Student: The target is pyridoxamine 5'-phosphate oxidase from Nocardia terpenica.

Target sequence: MTDLTDGRRLSPEEALRRLAGISFGRIVYTRFALINMHPADHLVDGGAIVVRAHPEGLTLTTEPQVVLYQADTIDHFTRTGWFVTATGMSEEVIDPVDRARYERFLTAHTLNTDRDDRIICIRPAITFGTVYSRLGPVLS

Starting minibinder: DDDFADINYSNMSLEEVYEILKKERDFAWDKIKKNLTSKQQKQAKLFMTLEVYIILDYHYYIFYSPN

Here is the predicted structure of the unmutated complex.
């Protein structure tokens, strides 16, 4: 099974396109020299990852900092799918017009109109992506 | 930088993958650091390192871990 698995590196552009095809991931950041991770909804806009995170448990400060965003679609049974990480500068979206626009576009698994949700824009400086696929005639 | 796109990681050891990732991040660091404060540079180095370990863990999981 694993002998037939291929792993191909994606370009940063391809990685962001894959990320744009889903709406859920996690933001990783530092607070008081500790690594923190928070689940988040996202979209991709003009090469930036726009993140909505519920404020419960989110300790990310409003000041710009370097963060990591990560998502994947790896299937546990087949060990296929893709994996993307992006590291870059975060900036909170405070402008009400920009916030409203992003809120309309973000997928909401909660019909939450809570204005306490935070919108964070991440501009990747390093983007990594790999797609893992099956080779050959073992197709089902 | 697309110098690393389309690399095929199949059949690579963890060490081989590590060296590629390290080279890529060393190359990127000189460009990235110019616009960062000292605190942000520490954050960037931390996450560049964390990212490498995350990538190595996926590589091990996909290609080497028992089924």
């Amino acid at each position: 099974m694993t002998d037939l698995t291929d792993g191909r590196r994606l370009s940063p552009e391809e990685a962001l396109r894959r990320l744009a095809g889903i709406s859920f991931g996690r933001i990783v950041y530092t607070r008081f020299a500790l690594i923190n991770m928070h689940p988040a909804d996202h979209l991709v806009d003009g090469g930036a990852i726009v993140v909505r995170a519920h404020p419960e448990g989110l300790t990310l400060t409003t000041e710009p900092q370097v963060v990591l965003y990560q998502a994947d679609t790896i299937d546990h049974f087949t060990r296929t799918g893709w994996f993307v990480t992006a590291t870059g500068m975060s900036e909170e979206v405070i402008d009400p017009v920009d916030r409203a626009r992003y809120e309309r576009f973000l997928t909401a698994h909660t019909l939450n109109t809570d204005r306490d949700d935070r919108i964070i824009c991440i501009r990747p400086a390093i983007t990594f992506g790999t797609v893992y696929s099956r080779l050959g005639p073992v197709l089902s | 930088d697309d110098d690393f796109a389309d690399i095929n990681y199949s059949n690579m050891s963890l060490e081989e993958v590590y060296e590629i990732l390290k080279k890529e991040r060393d190359f990127a660091w000189d460009k990235i650091k110019k616009n960062l404060t000292s605190k942000q540079q520490k954050q960037a180095k931390l996450f560049m390192t964390l990212e490498v370990y995350i990538i190595l863990d996926y590589h091990y999981y996909i290609f080497y871990s028992p089924n």

Tutor: All structures and binding effects here are computed, not measured.

Student: Are the binder mutations Phe4→Trp and Gln43→Leu tolerated without loss of affinity?

Tutor: No, predicted affinity drops. Position 4 only grazes target Arg9 either way. In helix 2, Gln43 hydrogen-bonds to target Thr30 and the Val66 backbone. Leucine can only pack against them, which may explain the loss.

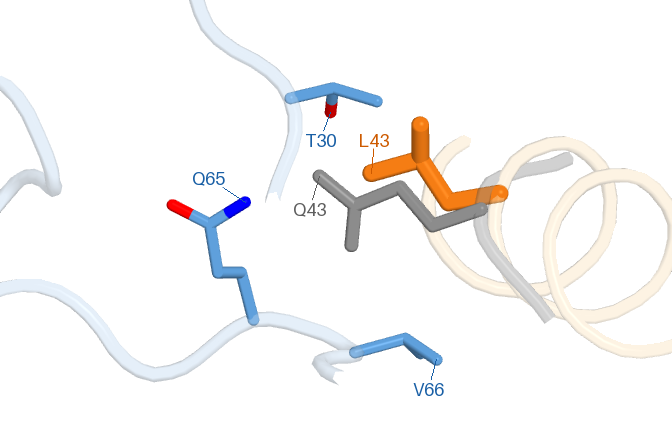
Gln43→Leu beside target Thr30, Gln65 and Val66, with the old side chain gray, the new one orange and target residues blue. Each close-up shows one of several predicted models, with close polar atoms joined by dashes; the text goes by what most predictions agree on, which may be fewer bonds.

Student: How do Asp6→Gly, Ser10→Thr and Phe47→Leu affect the favourability of binding?

Tutor: It is predicted to rise, so this becomes the best design so far. Gly6 gives up a salt bridge to target Arg8 but escapes the like charge of target Glu14. Thr10 adds packing on target Asp6, while Leu47 still rests on target Val28, Thr30, Val66 and Val67. No single mutation can take the credit.

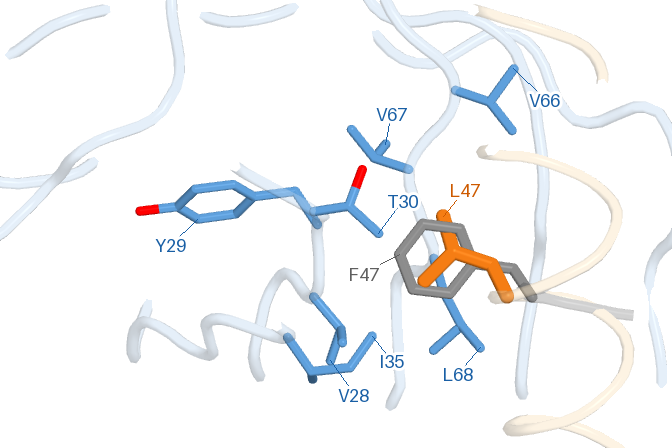
Phe47→Leu among target Val28, Thr30, Val66, Val67 and neighbours.

Student: Could Asp2→Asn, Lys34→Asp and Ser65→Leu weaken the interaction?

Tutor: Unlikely; it should stay similar, so they are not kept. Positions 2 and 34 make no lasting target contact. Leu65 loses serine's side-chain hydrogen bond to target Arg79, but the backbone bond survives.

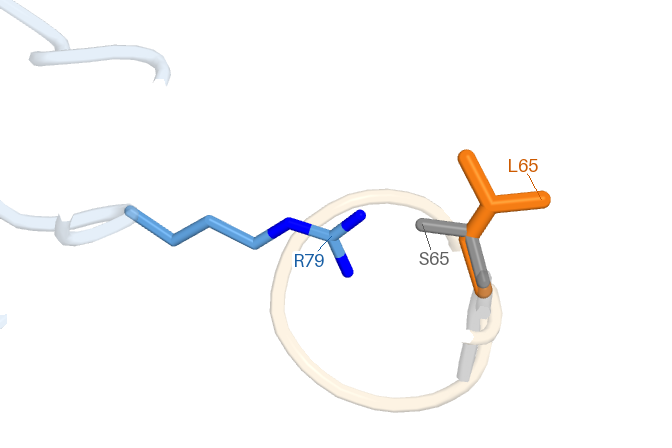
Ser65→Leu beside target Arg79.

Student: Does the best design so far tolerate Phe4→Ile with Gln43→Leu?

Tutor: No, modelled affinity falls. Ile4 leaves target Arg9, where phenylalanine packs, and Leu43 forfeits the hydrogen bond to the target's Val66 backbone. Glutamine's amide seems useful, though both leucine variants also alter position 4.

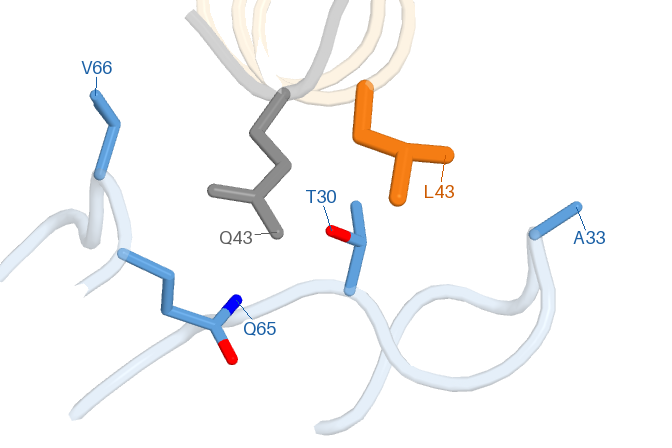
Gln43→Leu near target Thr30, Ala33, Gln65 and Val66.

Student: What do Ala5→Asp, Gly6→Asp and Leu46→Ala do to binding?

Tutor: Predicted binding is essentially unaffected, and we keep the previous design. Asp5 still packs on target Ser11, Asp6 loses the backbone pairing with target Arg9, and Ala46 loses touch with target Ile35. These contacts may be dispensable.

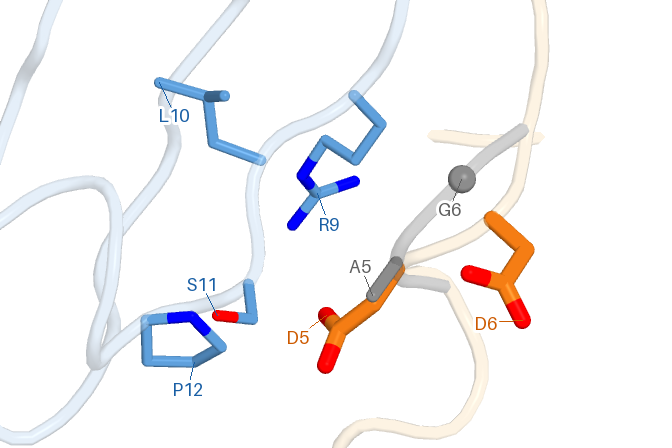
Ala5→Asp and Gly6→Asp near target Arg9, Leu10, Ser11 and Pro12.

Student: Might Thr10→Ser and Ile55→Phe loosen the complex?

Tutor: Yes, they are expected to. Ser10 retains threonine's hydrogen bonds to target Asp6 and Gly7. Ile55 packs on target Phe83 and Phe128, but Phe55 leaves both, and binder Tyr9 and Leu21 also lose Phe128. The ring may be too bulky here.

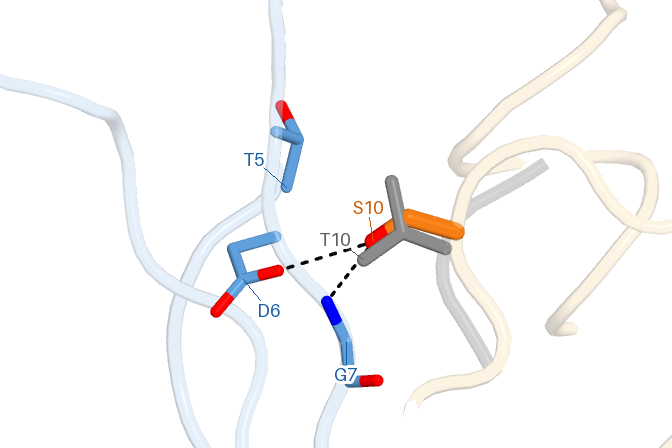
Thr10→Ser beside target Thr5, Asp6 and Gly7.

Student: Are Thr10→Arg and Asn67→Leu tolerated?

Tutor: Yes, with predicted affinity about unchanged, so neither is adopted. Arg10 trades target Asp6 and Gly7 for a hydrogen bond to the target's Asp3 backbone and packing on its Leu135. Terminal Leu67 leans on target Arg79 instead of hydrogen-bonding to it.

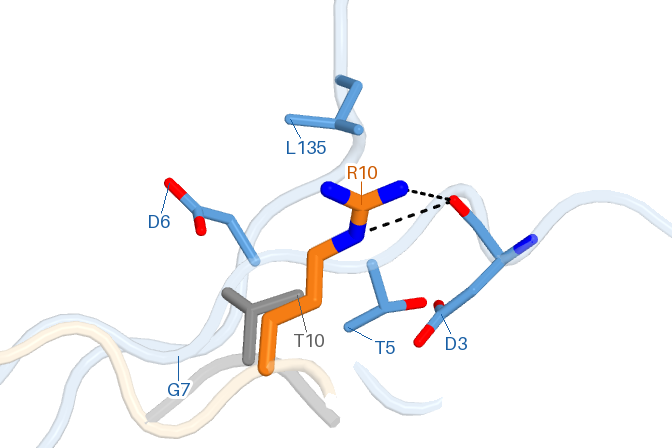
Thr10→Arg with target Asp3, Asp6, Gly7 and Leu135.

Student: How does binding respond to Leu36→Met and Ala44→Ile?

Tutor: It hardly moves in the predictions, and the best design so far stands. Loop residue 36 switches from target Val66 to Met89, while Ile44 keeps target Val66 and adds Thr87. There seems to be room for bulk, without obvious reward.

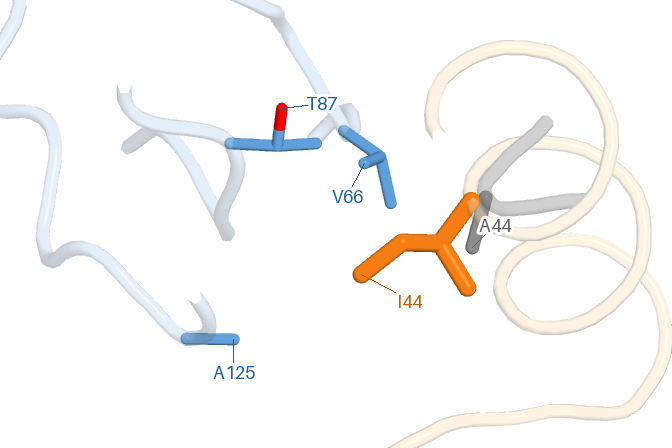
Ala44→Ile near target Val66, Thr87 and Ala125.

Student: Could Glu51→Ser and Ile54→Phe weaken the interaction?

Tutor: Yes, weaker binding is predicted. Ser51 still hydrogen-bonds to target Thr85 and touches Phe128, but loses glutamate's packing on target Leu68 and Thr85. Phe54 adds target Gln70 to its contact with Phe83, while binder Tyr9 loses its hydrogen bond to target Arg9. Serine may be too short, or the ring too large.

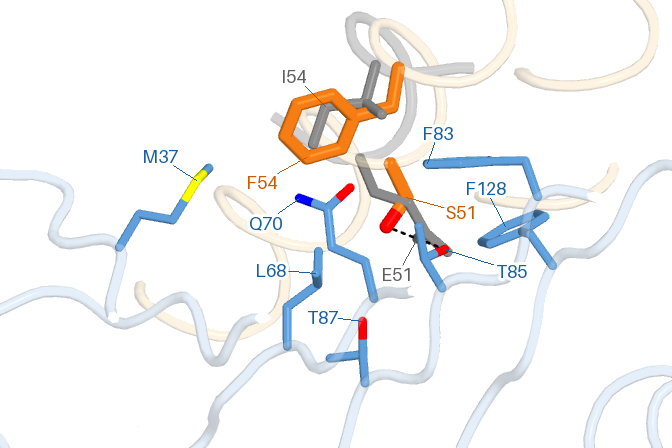
Glu51→Ser and Ile54→Phe among target Leu68, Gln70, Phe83, Thr85 and Phe128.

Student: Does affinity survive Tyr9→Ile and Glu24→Asp?

Tutor: It is predicted to fall. Loop residue Tyr9 hydrogen-bonds to target Arg9 and packs on it and Phe128; isoleucine retains only target Gly7. In helix 1, the shorter Asp24 loses glutamate's salt bridge to that arginine. Both mutations thus let go of the same partner.

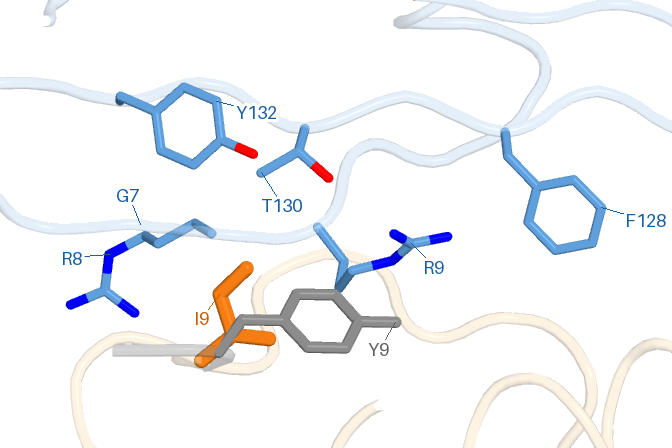
Tyr9→Ile near target Gly7, Arg9 and Phe128.

Student: How is the favourability of binding affected by Ile55→Arg and Tyr58→His?

Tutor: It drops sharply in the model. Arg55 still packs on target Phe83 and Phe128, but brings positive charge near target Arg9. Tyr58 hydrogen-bonds to target Gln70 and Asp72 and packs on Ile74 and Phe83, whereas histidine keeps only Phe83. Repulsion and lost reach may both contribute.

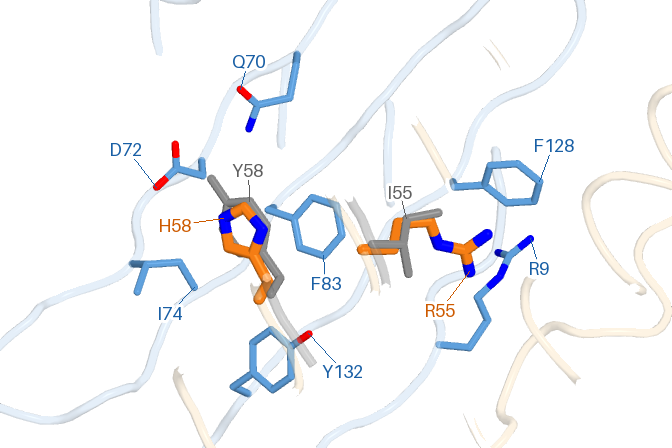
Ile55→Arg and Tyr58→His with target Arg9, Gln70, Asp72, Ile74, Phe83 and Phe128.

Student: Could Tyr9→Met, Leu21→Phe and Asn67→Glu weaken the interaction?

Tutor: Yes, that is the prediction. Met9 packs on target Arg9 but lacks tyrosine's hydrogen bond to it. Phe21 keeps target Phe128 and adds Arg9, while Glu67 leaves target Arg79 for Thr2. Tyrosine's hydroxyl and ring may matter, though neither replacement comes alone.

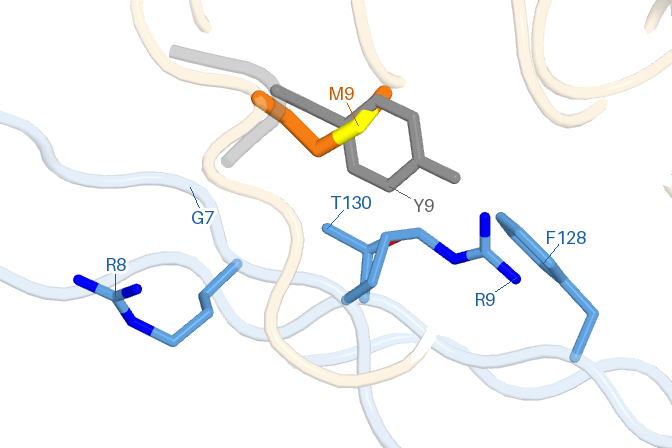
Tyr9→Met near target Gly7, Arg9 and Phe128.

Student: Are Asn8→Asp, Ile55→Phe and Tyr61→Phe tolerated?

Tutor: No, computed affinity declines. Asp8 gains a salt bridge to target Arg8 but sits near the negative target Asp6. Phe61, lacking a hydroxyl, loses the hydrogen bond to target His76. With Phe55, binder Tyr9 and Leu21 again lose target Phe128, which fits the idea of crowding.

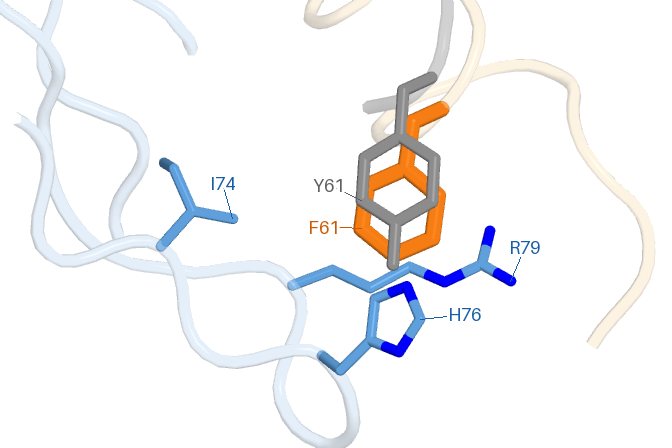
Tyr61→Phe beside target Ile74, His76 and Arg79.

Student: What happens to binding with Ala28→Val, Lys45→Phe and Asn67→Gln?

Tutor: Little changes in the prediction, so none is retained. Val28 packs on target Ala125 and Ile126, but binder Ile32 and Met48 lose that isoleucine, perhaps cancelling the gain. Position 45 stays off the target, and Gln67 swaps a hydrogen bond to target Arg79 for packing.

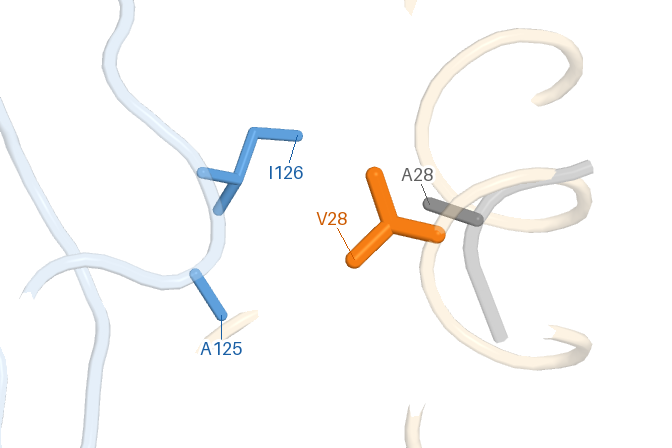
Ala28→Val beside target Ala125 and Ile126.

Student: Might Glu24→Asp with Gln40→Gly weaken the interaction?

Tutor: Yes, it is expected to weaken. Asp24 keeps the salt bridge to target Arg9 in this step. Gly40, however, loses glutamine's hydrogen bond to the target's Pro64 backbone and its packing on Met89. Glycine may also destabilize helix 2.

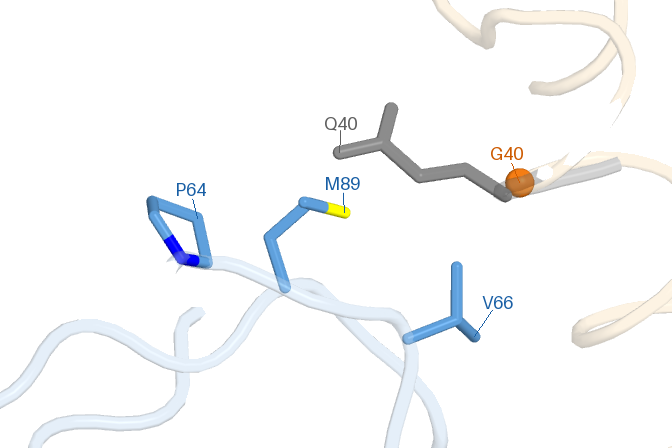
Gln40→Gly near target Pro64, Val66 and Met89.

Student: Are Glu51→Gln and Ile55→Ala tolerated without loss of affinity?

Tutor: Yes, predicted affinity even improves, making this the best design so far. Gln51 keeps the hydrogen bond to target Thr85 and adds bonds to target Thr87 and the backbone of Thr85 and Ile126. Unlike a carboxylate, its amide can donate as well as accept, which plausibly suits these strands. Ala55 still packs on target Phe83 and Phe128. Either mutation could contribute.

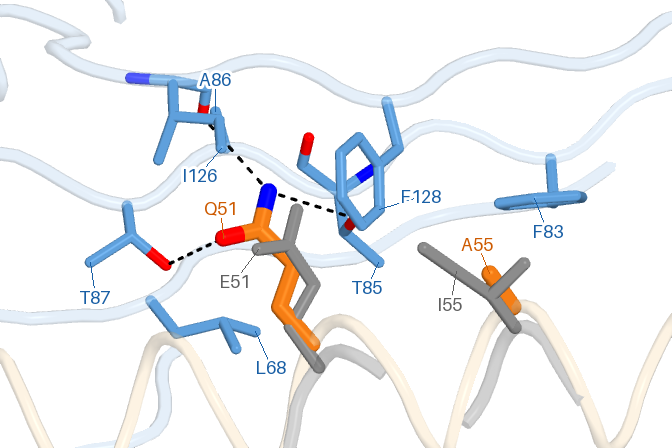
Glu51→Gln and Ile55→Ala with target Phe83, Thr85, Thr87, Ile126 and Phe128.

Student: From there, how do Ala5→Val, Glu24→Trp and Ile62→Tyr affect binding?

Tutor: Its predicted favourability plunges. Val5 still touches target Ser11. Trp24 packs on target Arg9, Ile126 and Phe128 but sacrifices the salt bridge, and binder Tyr9 loses its hydrogen bond to that arginine. Tyr62 exchanges target Ile74 for Thr80. The added packing apparently cannot offset these losses.

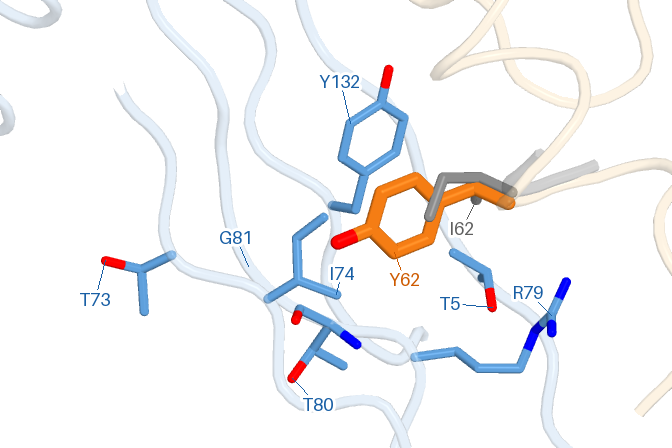
Ile62→Tyr among target Ile74, Arg79, Thr80 and Tyr132.

Student: Could Val52→Pro, Tyr58→Arg and Tyr61→Glu weaken the interaction?

Tutor: Yes, the predicted loss is large. Pro52 leaves target Phe128 and may kink helix 2. Arg58 lacks tyrosine's hydrogen bonds to target Gln70 and Asp72. Glu61 still hydrogen-bonds to target His76 but stops packing on Ile74 and Arg79.

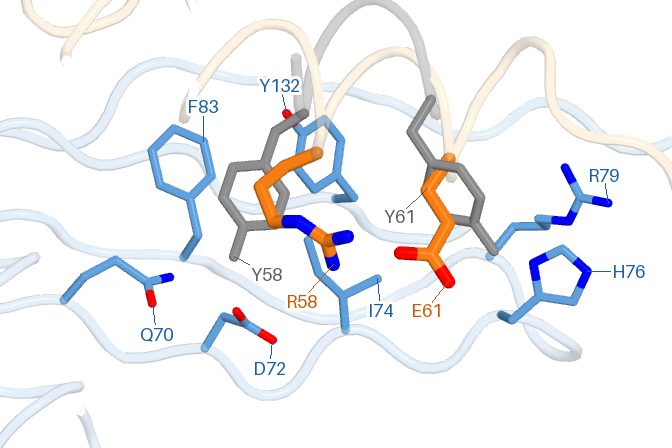
Tyr58→Arg and Tyr61→Glu near target Gln70, Asp72, Ile74, His76 and Arg79.

Student: Which design is best overall?

Tutor: The one combining Asp6→Gly, Ser10→Thr, Phe47→Leu, Glu51→Gln and Ile55→Ala. It is predicted to bind far better than the start, with a confidently modelled interface.

Final sequence: DDDFAGINYTNMSLEEVYEILKKERDFAWDKIKKNLTSKQQKQAKLLMTLQVYIALDYHYYIFYSPN

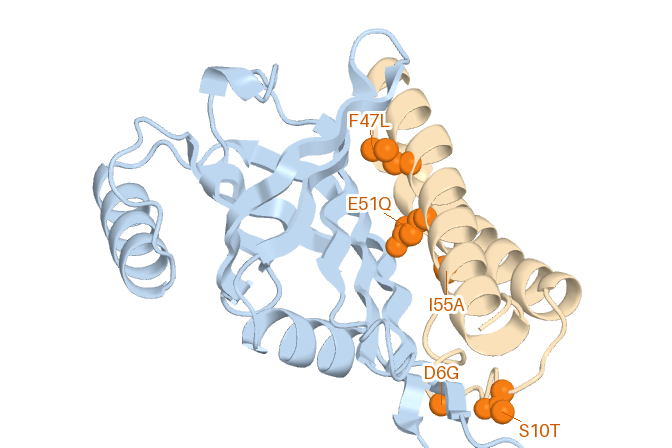
The final complex, target pale blue and binder pale orange, with side chains that differ from the start as orange spheres.

Student: What does this target want from a binder?

Tutor: The predictions favor a helix laid across the target's strands, with a loop pairing along the backbone of its Gly7 and Arg9. Since mutations come in groups, individual preferences are inferences.

On binder helix 2, they favor glutamines at 40, 43 and 51 to hydrogen-bond with the target backbone, leucine at 47 against target Val28 and Val66, and a small nonpolar residue at 55 against target Phe83 and Phe128. Tyrosines suit 58, reaching target Gln70 and Asp72, and 61, reaching target His76. Elsewhere, binder Tyr9 and Glu24 together hold target Arg9.

They disfavor an aromatic ring or positive charge at 55, glycine at 40 or proline at 52, and giving up the polar contacts of binder positions 9, 24, 43 and 58.